How does a protein grip a mostly helical surface where oily phenylalanine and leucine side chains lie beside polar groups? Covering the oily parts releases water, but burying a polar group without a partner has a cost. That is the problem this site on an SCP2 domain-containing protein from Candidatus Lokiarchaeota archaeon poses for a 70-residue minibinder.

Target: MNLTCTDCRKEIETLPLQCAHSININSETNQWECYMENCGNISINEFVCESCCTNRNIMKLSKTIERLSLENEEFKEELTFFKKNVVQTKITNSDFKFWTEFGNGVYLCGKGVKDNPSVIFTCPQKTMDLILEGKLEPFDEFFNGNLKIDGDLQYALVIFDLIKLALEITKETGGV

Starting binder: GPGDIVIDNRPLGSDPAAYSAMIKELKEKRAAAELDWQKTFIDLRIDFLKRKRDAGEETKGPDTITLPDN

All structures and outcomes here are computed, from assessments of modelled interfaces, and none is measured. Each step makes one change to the baseline, the best design so far. Residues numbered up to 70 are the binder's, and all higher numbers are the target's.

What happens when phenylalanine 41, in the binder's second helix, changes to methionine?

Prediction: The design binds about as well, and the baseline stays. Phe41 lies against the target's Phe139, Phe142, Phe143, Leu153 and Leu157. Methionine gives up Phe142 and Phe143, while the binder's Leu44 reaches Phe143 and Thr40 reaches Leu157. A flexible, oily side chain seems adequate when its neighbours help.

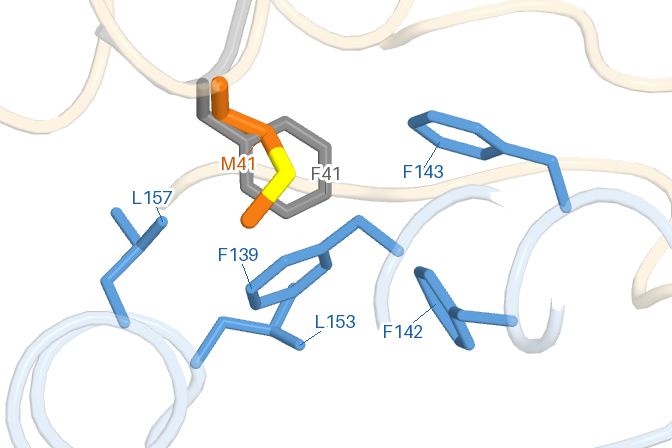
Phenylalanine 41 to methionine, with the old side chain gray, the new one orange and target residues Phe139, Phe142, Phe143, Leu153 and Leu157 blue. Only one of the repeated predictions is pictured each time, with dashes for its possible hydrogen bonds; the text counts only contacts that most of the models share.

What does changing threonine 59 to tyrosine do in a binder loop?

Prediction: Binding is essentially unchanged, so threonine remains. It only grazes Phe143 and Asn144, whereas tyrosine rests against Asn144. That extra contact appears to add little.

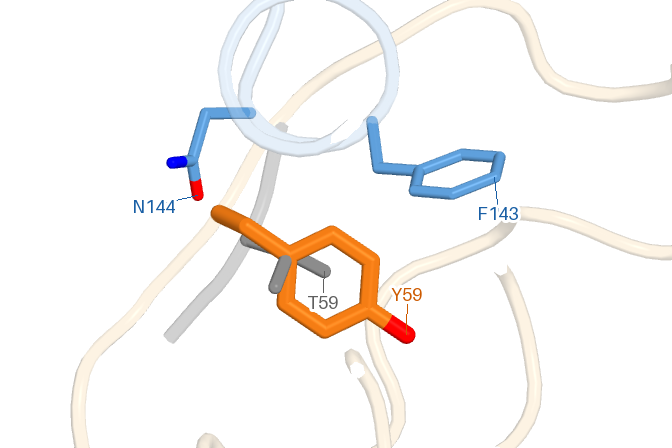
Threonine 59 to tyrosine, with target Phe143 and Asn144.

How about valine 6 to isoleucine, in the first strand?

Prediction: The change makes no real difference and is dropped. Neither side chain keeps in touch with the target. Elsewhere, the backbone of the binder's Lys60 switches its hydrogen bond from Gly145 to Asn144.

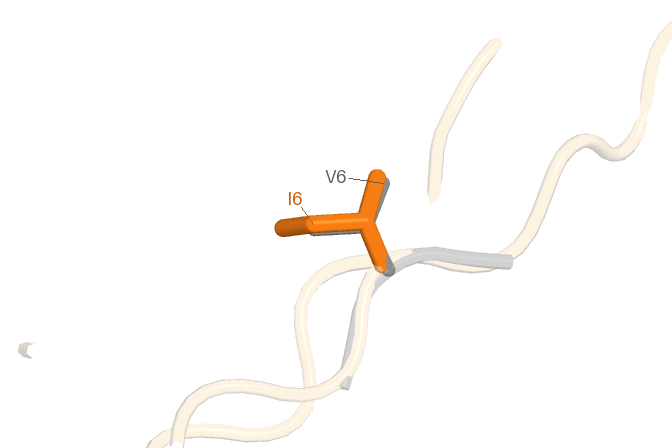
Valine 6 to isoleucine, with no target residue near enough to draw.

What follows from changing isoleucine 65 to alanine, in the second strand?

Prediction: This design binds more weakly, so isoleucine stays. Ile65 covers Phe142 and Phe143, and alanine reaches neither. The binder settles into a different position, bringing its Ile7 against Phe142 and breaking the Lys60 bond to Gly145. The larger side chain probably helps seat this baseline.

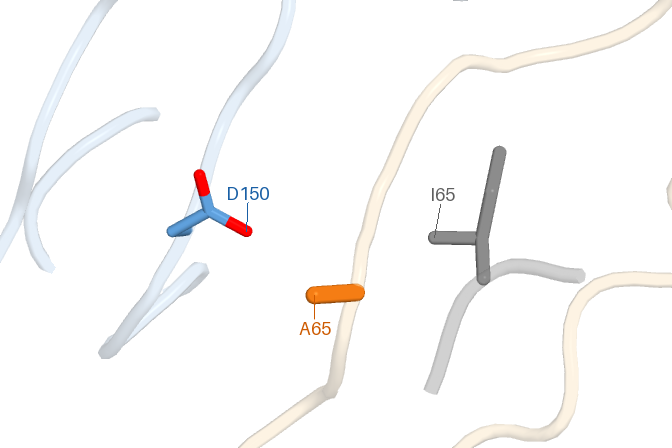
Isoleucine 65 to alanine, with the old binder overlaid on the new pose and target Asp150 drawn.

What is the effect of lysine 52 to arginine, in the second helix?

Prediction: The two bind about equally, and lysine is retained. Both are long and positively charged, and both merely brush Asn144. A new backbone hydrogen bond between Lys60 and Asn144 brings no evident benefit.

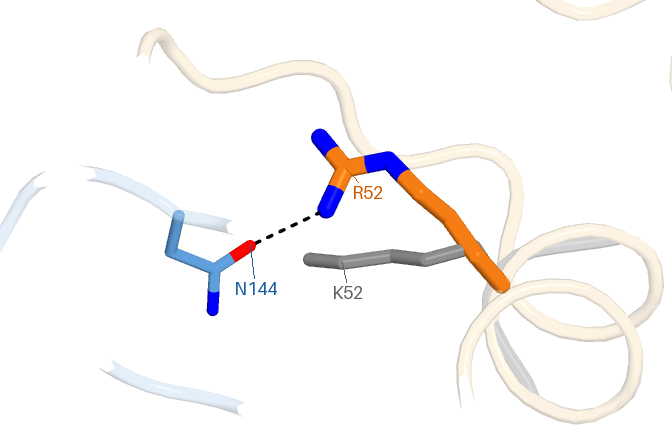
Lysine 52 to arginine, with target Asn144.

One turn earlier in that helix, what comes of phenylalanine 48 to leucine?

Prediction: Binding holds roughly level, leaving the baseline in place. The ring spans Asp140, Phe143 and Asn144, and leucine loses Asn144. Meanwhile the binder's Asn9 and Leu44 meet Phe143, with Asn9 also hydrogen bonding to its backbone, which may compensate.

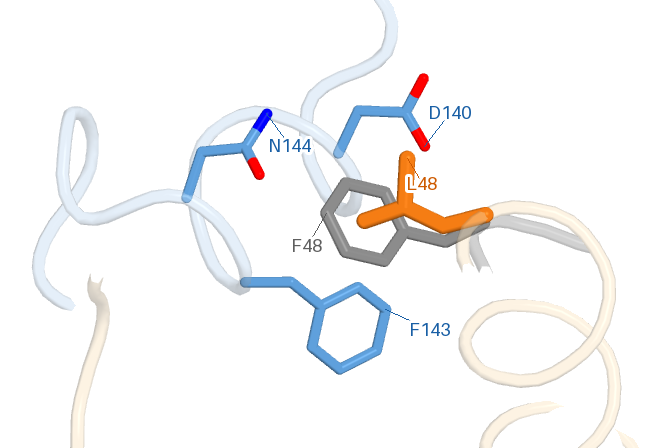
Phenylalanine 48 to leucine, with target Asp140, Phe143 and Asn144.

How does the second strand respond to changing leucine 67 to phenylalanine?

Prediction: The variant binds worse and is set aside. Leucine hardly reaches Leu153, and the ring does lie against it. However, the binder's Phe41 loses Phe142 and Phe143, and Pro62 loses Phe142. The added bulk may disturb the surrounding fit.

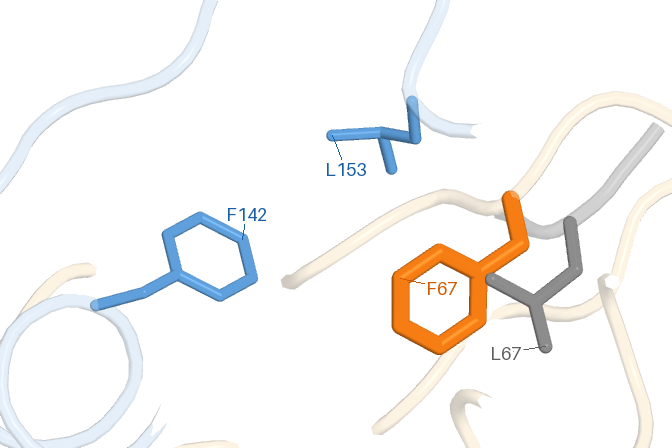
Leucine 67 to phenylalanine, with target Phe142 and Leu153.

What if proline 62, in the loop before that strand, changes to histidine?

Prediction: The design binds more tightly and becomes the baseline. Like proline, histidine sits against Phe142, but it also hydrogen bonds to that residue's backbone, which proline cannot do. Combining a flat ring with a polar partner plausibly outweighs the loss of the Lys60 bond to Gly145.

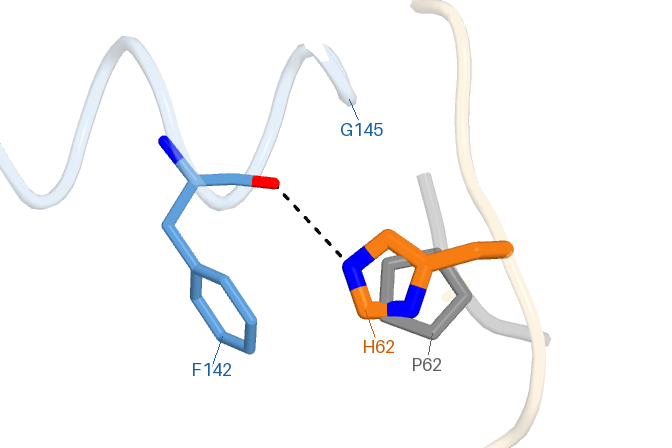
Proline 62 to histidine, with target Phe142 and Gly145.

With His62 in place, what does threonine 59 to tyrosine do?

Prediction: This time it binds better, and Tyr59 is carried forward. Threonine has no lasting target contact here, while tyrosine hydrogen bonds to the backbone of Phe143. The binder's Lys52 also gains a hydrogen bond to Asn144. The earlier neutral result suggests that this change depends on its surroundings.

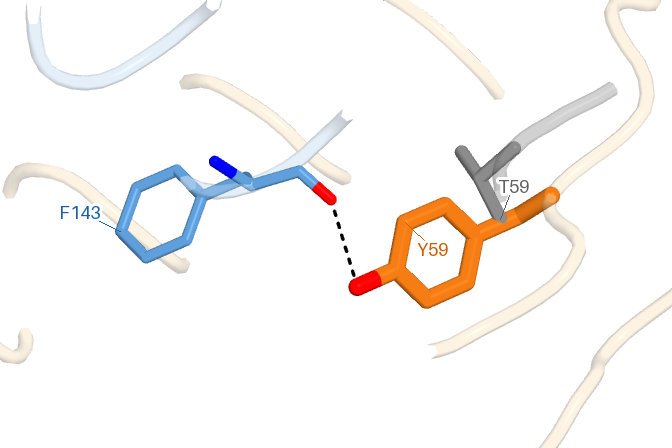
Threonine 59 to tyrosine, with target Phe143.

Back in the second helix, how does phenylalanine 41 to alanine fare?

Prediction: It binds more weakly, so Phe41 remains. The ring's broad contact with the oily patch shrinks to a faint touch on Phe143 and Leu157. Since methionine is tolerated in the starting design, nonpolar bulk probably matters more than aromatic character.

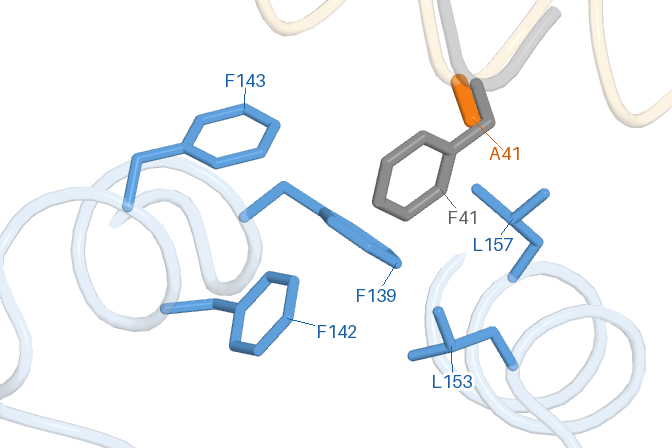
Phenylalanine 41 to alanine, with target Phe139, Phe142, Phe143, Leu153 and Leu157.

What does phenylalanine 48 to leucine do on the present baseline?

Prediction: The design binds far worse, and phenylalanine is kept. Leucine again holds Asp140 and Phe143 and loses Asn144, but now no new contacts appear elsewhere. That missing compensation may contribute, though the contacts hardly explain so large a drop.

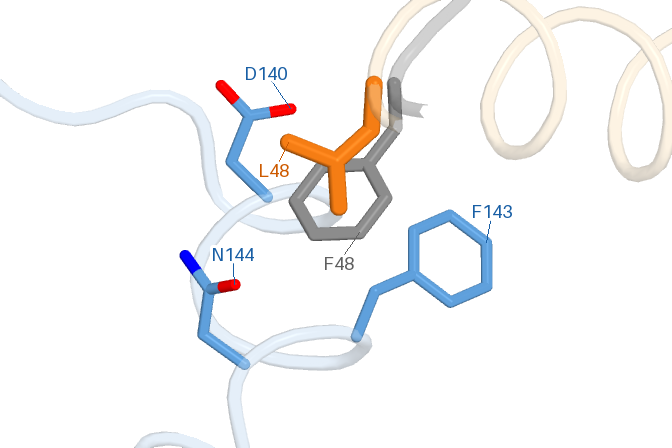
Phenylalanine 48 to leucine, with target Asp140, Phe143 and Asn144.

What happens between these two helix positions when leucine 44 changes to histidine?

Prediction: Binding is weaker, so leucine stays. Both side chains touch Phe139, and Thr40 gains Leu157. With the contact preserved, the likely cost lies in placing a more polar group against an oily ring.

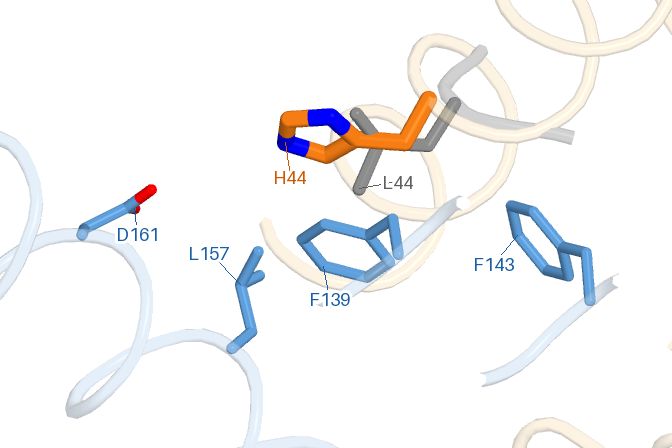
Leucine 44 to histidine, with target Phe139, Phe143, Leu157 and Asp161.

What about tyrosine 59 to glutamate, in the loop?

Prediction: The design binds much as before, and Tyr59 stays. Glutamate has no sustained target contact. The hydrogen bonds from position 59 to Phe143 and from Lys52 to Asn144 both vanish, while Leu44 gains Phe143. Those bonds therefore seem dispensable, and may not explain tyrosine's earlier advantage.

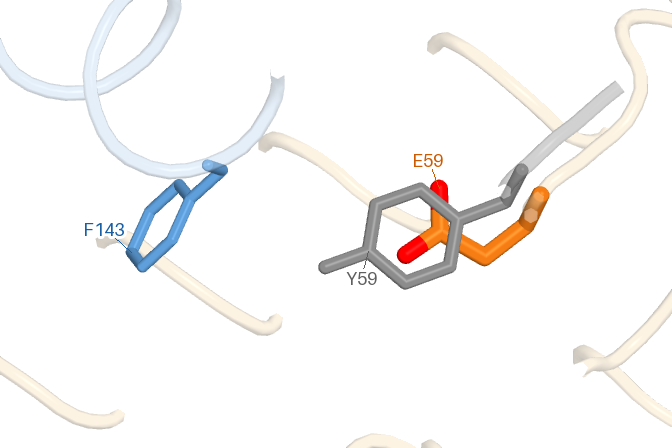
Tyrosine 59 to glutamate, with target Phe143.

How does changing leucine 44 to glutamate affect the interface?

Prediction: This variant binds worse and is not kept. Glutamate still meets Phe139, but the binder's Trp37 loses Leu157 as Thr40 gains it. A charge is costly to shield from water, and together with histidine this suggests that position 44 prefers a nonpolar side chain.

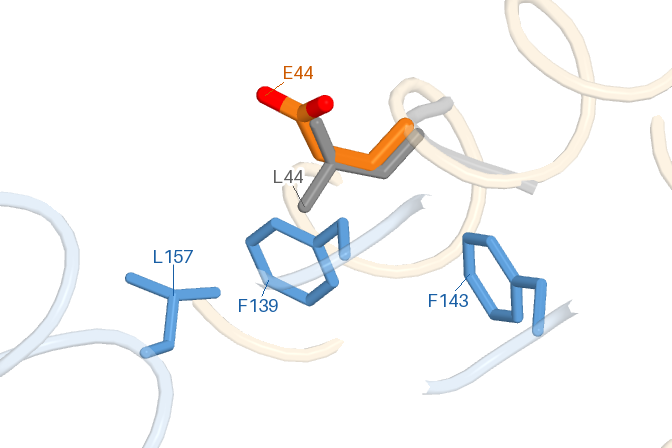
Leucine 44 to glutamate, with target Phe139, Phe143 and Leu157.

What does leucine 67 to phenylalanine do alongside His62 and Tyr59?

Prediction: It binds far more weakly, so Leu67 stays. Where leucine only skims Leu153, the ring meets both Leu153 and Phe142, and no contacts are lost elsewhere. The contacts do not explain the result, although crowding would fit both attempts at this change.

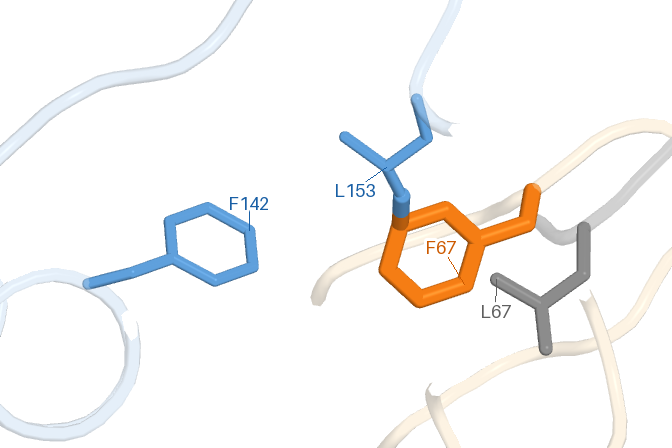
Leucine 67 to phenylalanine, with target Phe142 and Leu153.

What results from arginine 45 to leucine, in the second helix?

Prediction: The design binds better and becomes the baseline. Both side chains lie against Phe143, and Leu44 now joins in. Tyr59 loses its hydrogen bond, and Ile65 leaves Phe142 and Phe143. An uncharged, oily neighbour may suit the Phe143 ring well enough to outweigh those losses.

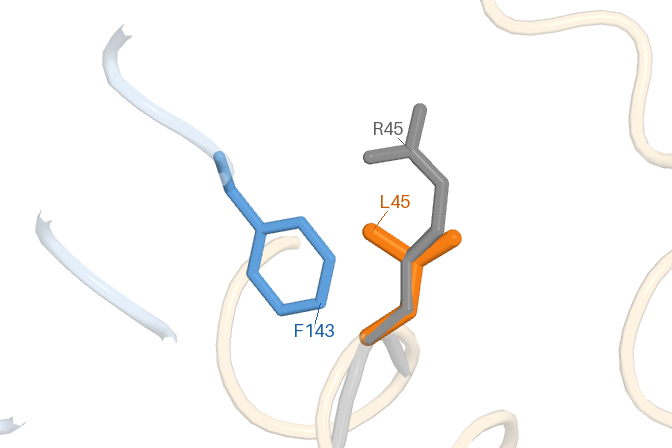
Arginine 45 to leucine, with target Phe143.

That design is the best overall, carrying Leu45, Tyr59 and His62. It is predicted to bind far better than the start, and its interface is modelled with confidence.

Final binder: GPGDIVIDNRPLGSDPAAYSAMIKELKEKRAAAELDWQKTFIDLLIDFLKRKRDAGEEYKGHDTITLPDN

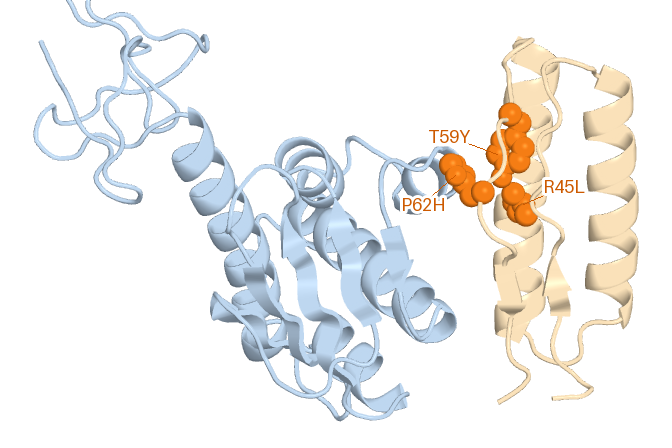
The whole final complex, with the target pale blue, the binder pale orange and side chains that differ from the start as orange spheres.

For this target, the predictions favor one helix presenting a broad nonpolar face. The binder's Trp37 covers the target's Leu153, Gln154 and Leu157. Position 41 wants a large oily side chain against Phe139, Phe142, Phe143 and Leu153. Leucine suits position 44, against Phe139 and Phe143, and position 45, against Phe143. The Phe48 ring spans Asp140, Phe143 and Asn144. At the polar edge, Arg51 forms a salt bridge with Asp140, and Lys52 hydrogen bonds to Asn144.

In the loop, the predictions favor histidine at 62 and tyrosine or glutamate at 59, although neither position holds a steady target contact in the final model. They argue against alanine at 41, histidine or glutamate at 44, phenylalanine at 67 and, once the loop has changed, leucine at 48. Alanine at 65 is also disfavored, at least in the starting design. Throughout, matching size and polarity to the surface appears to count for more than simply adding contacts.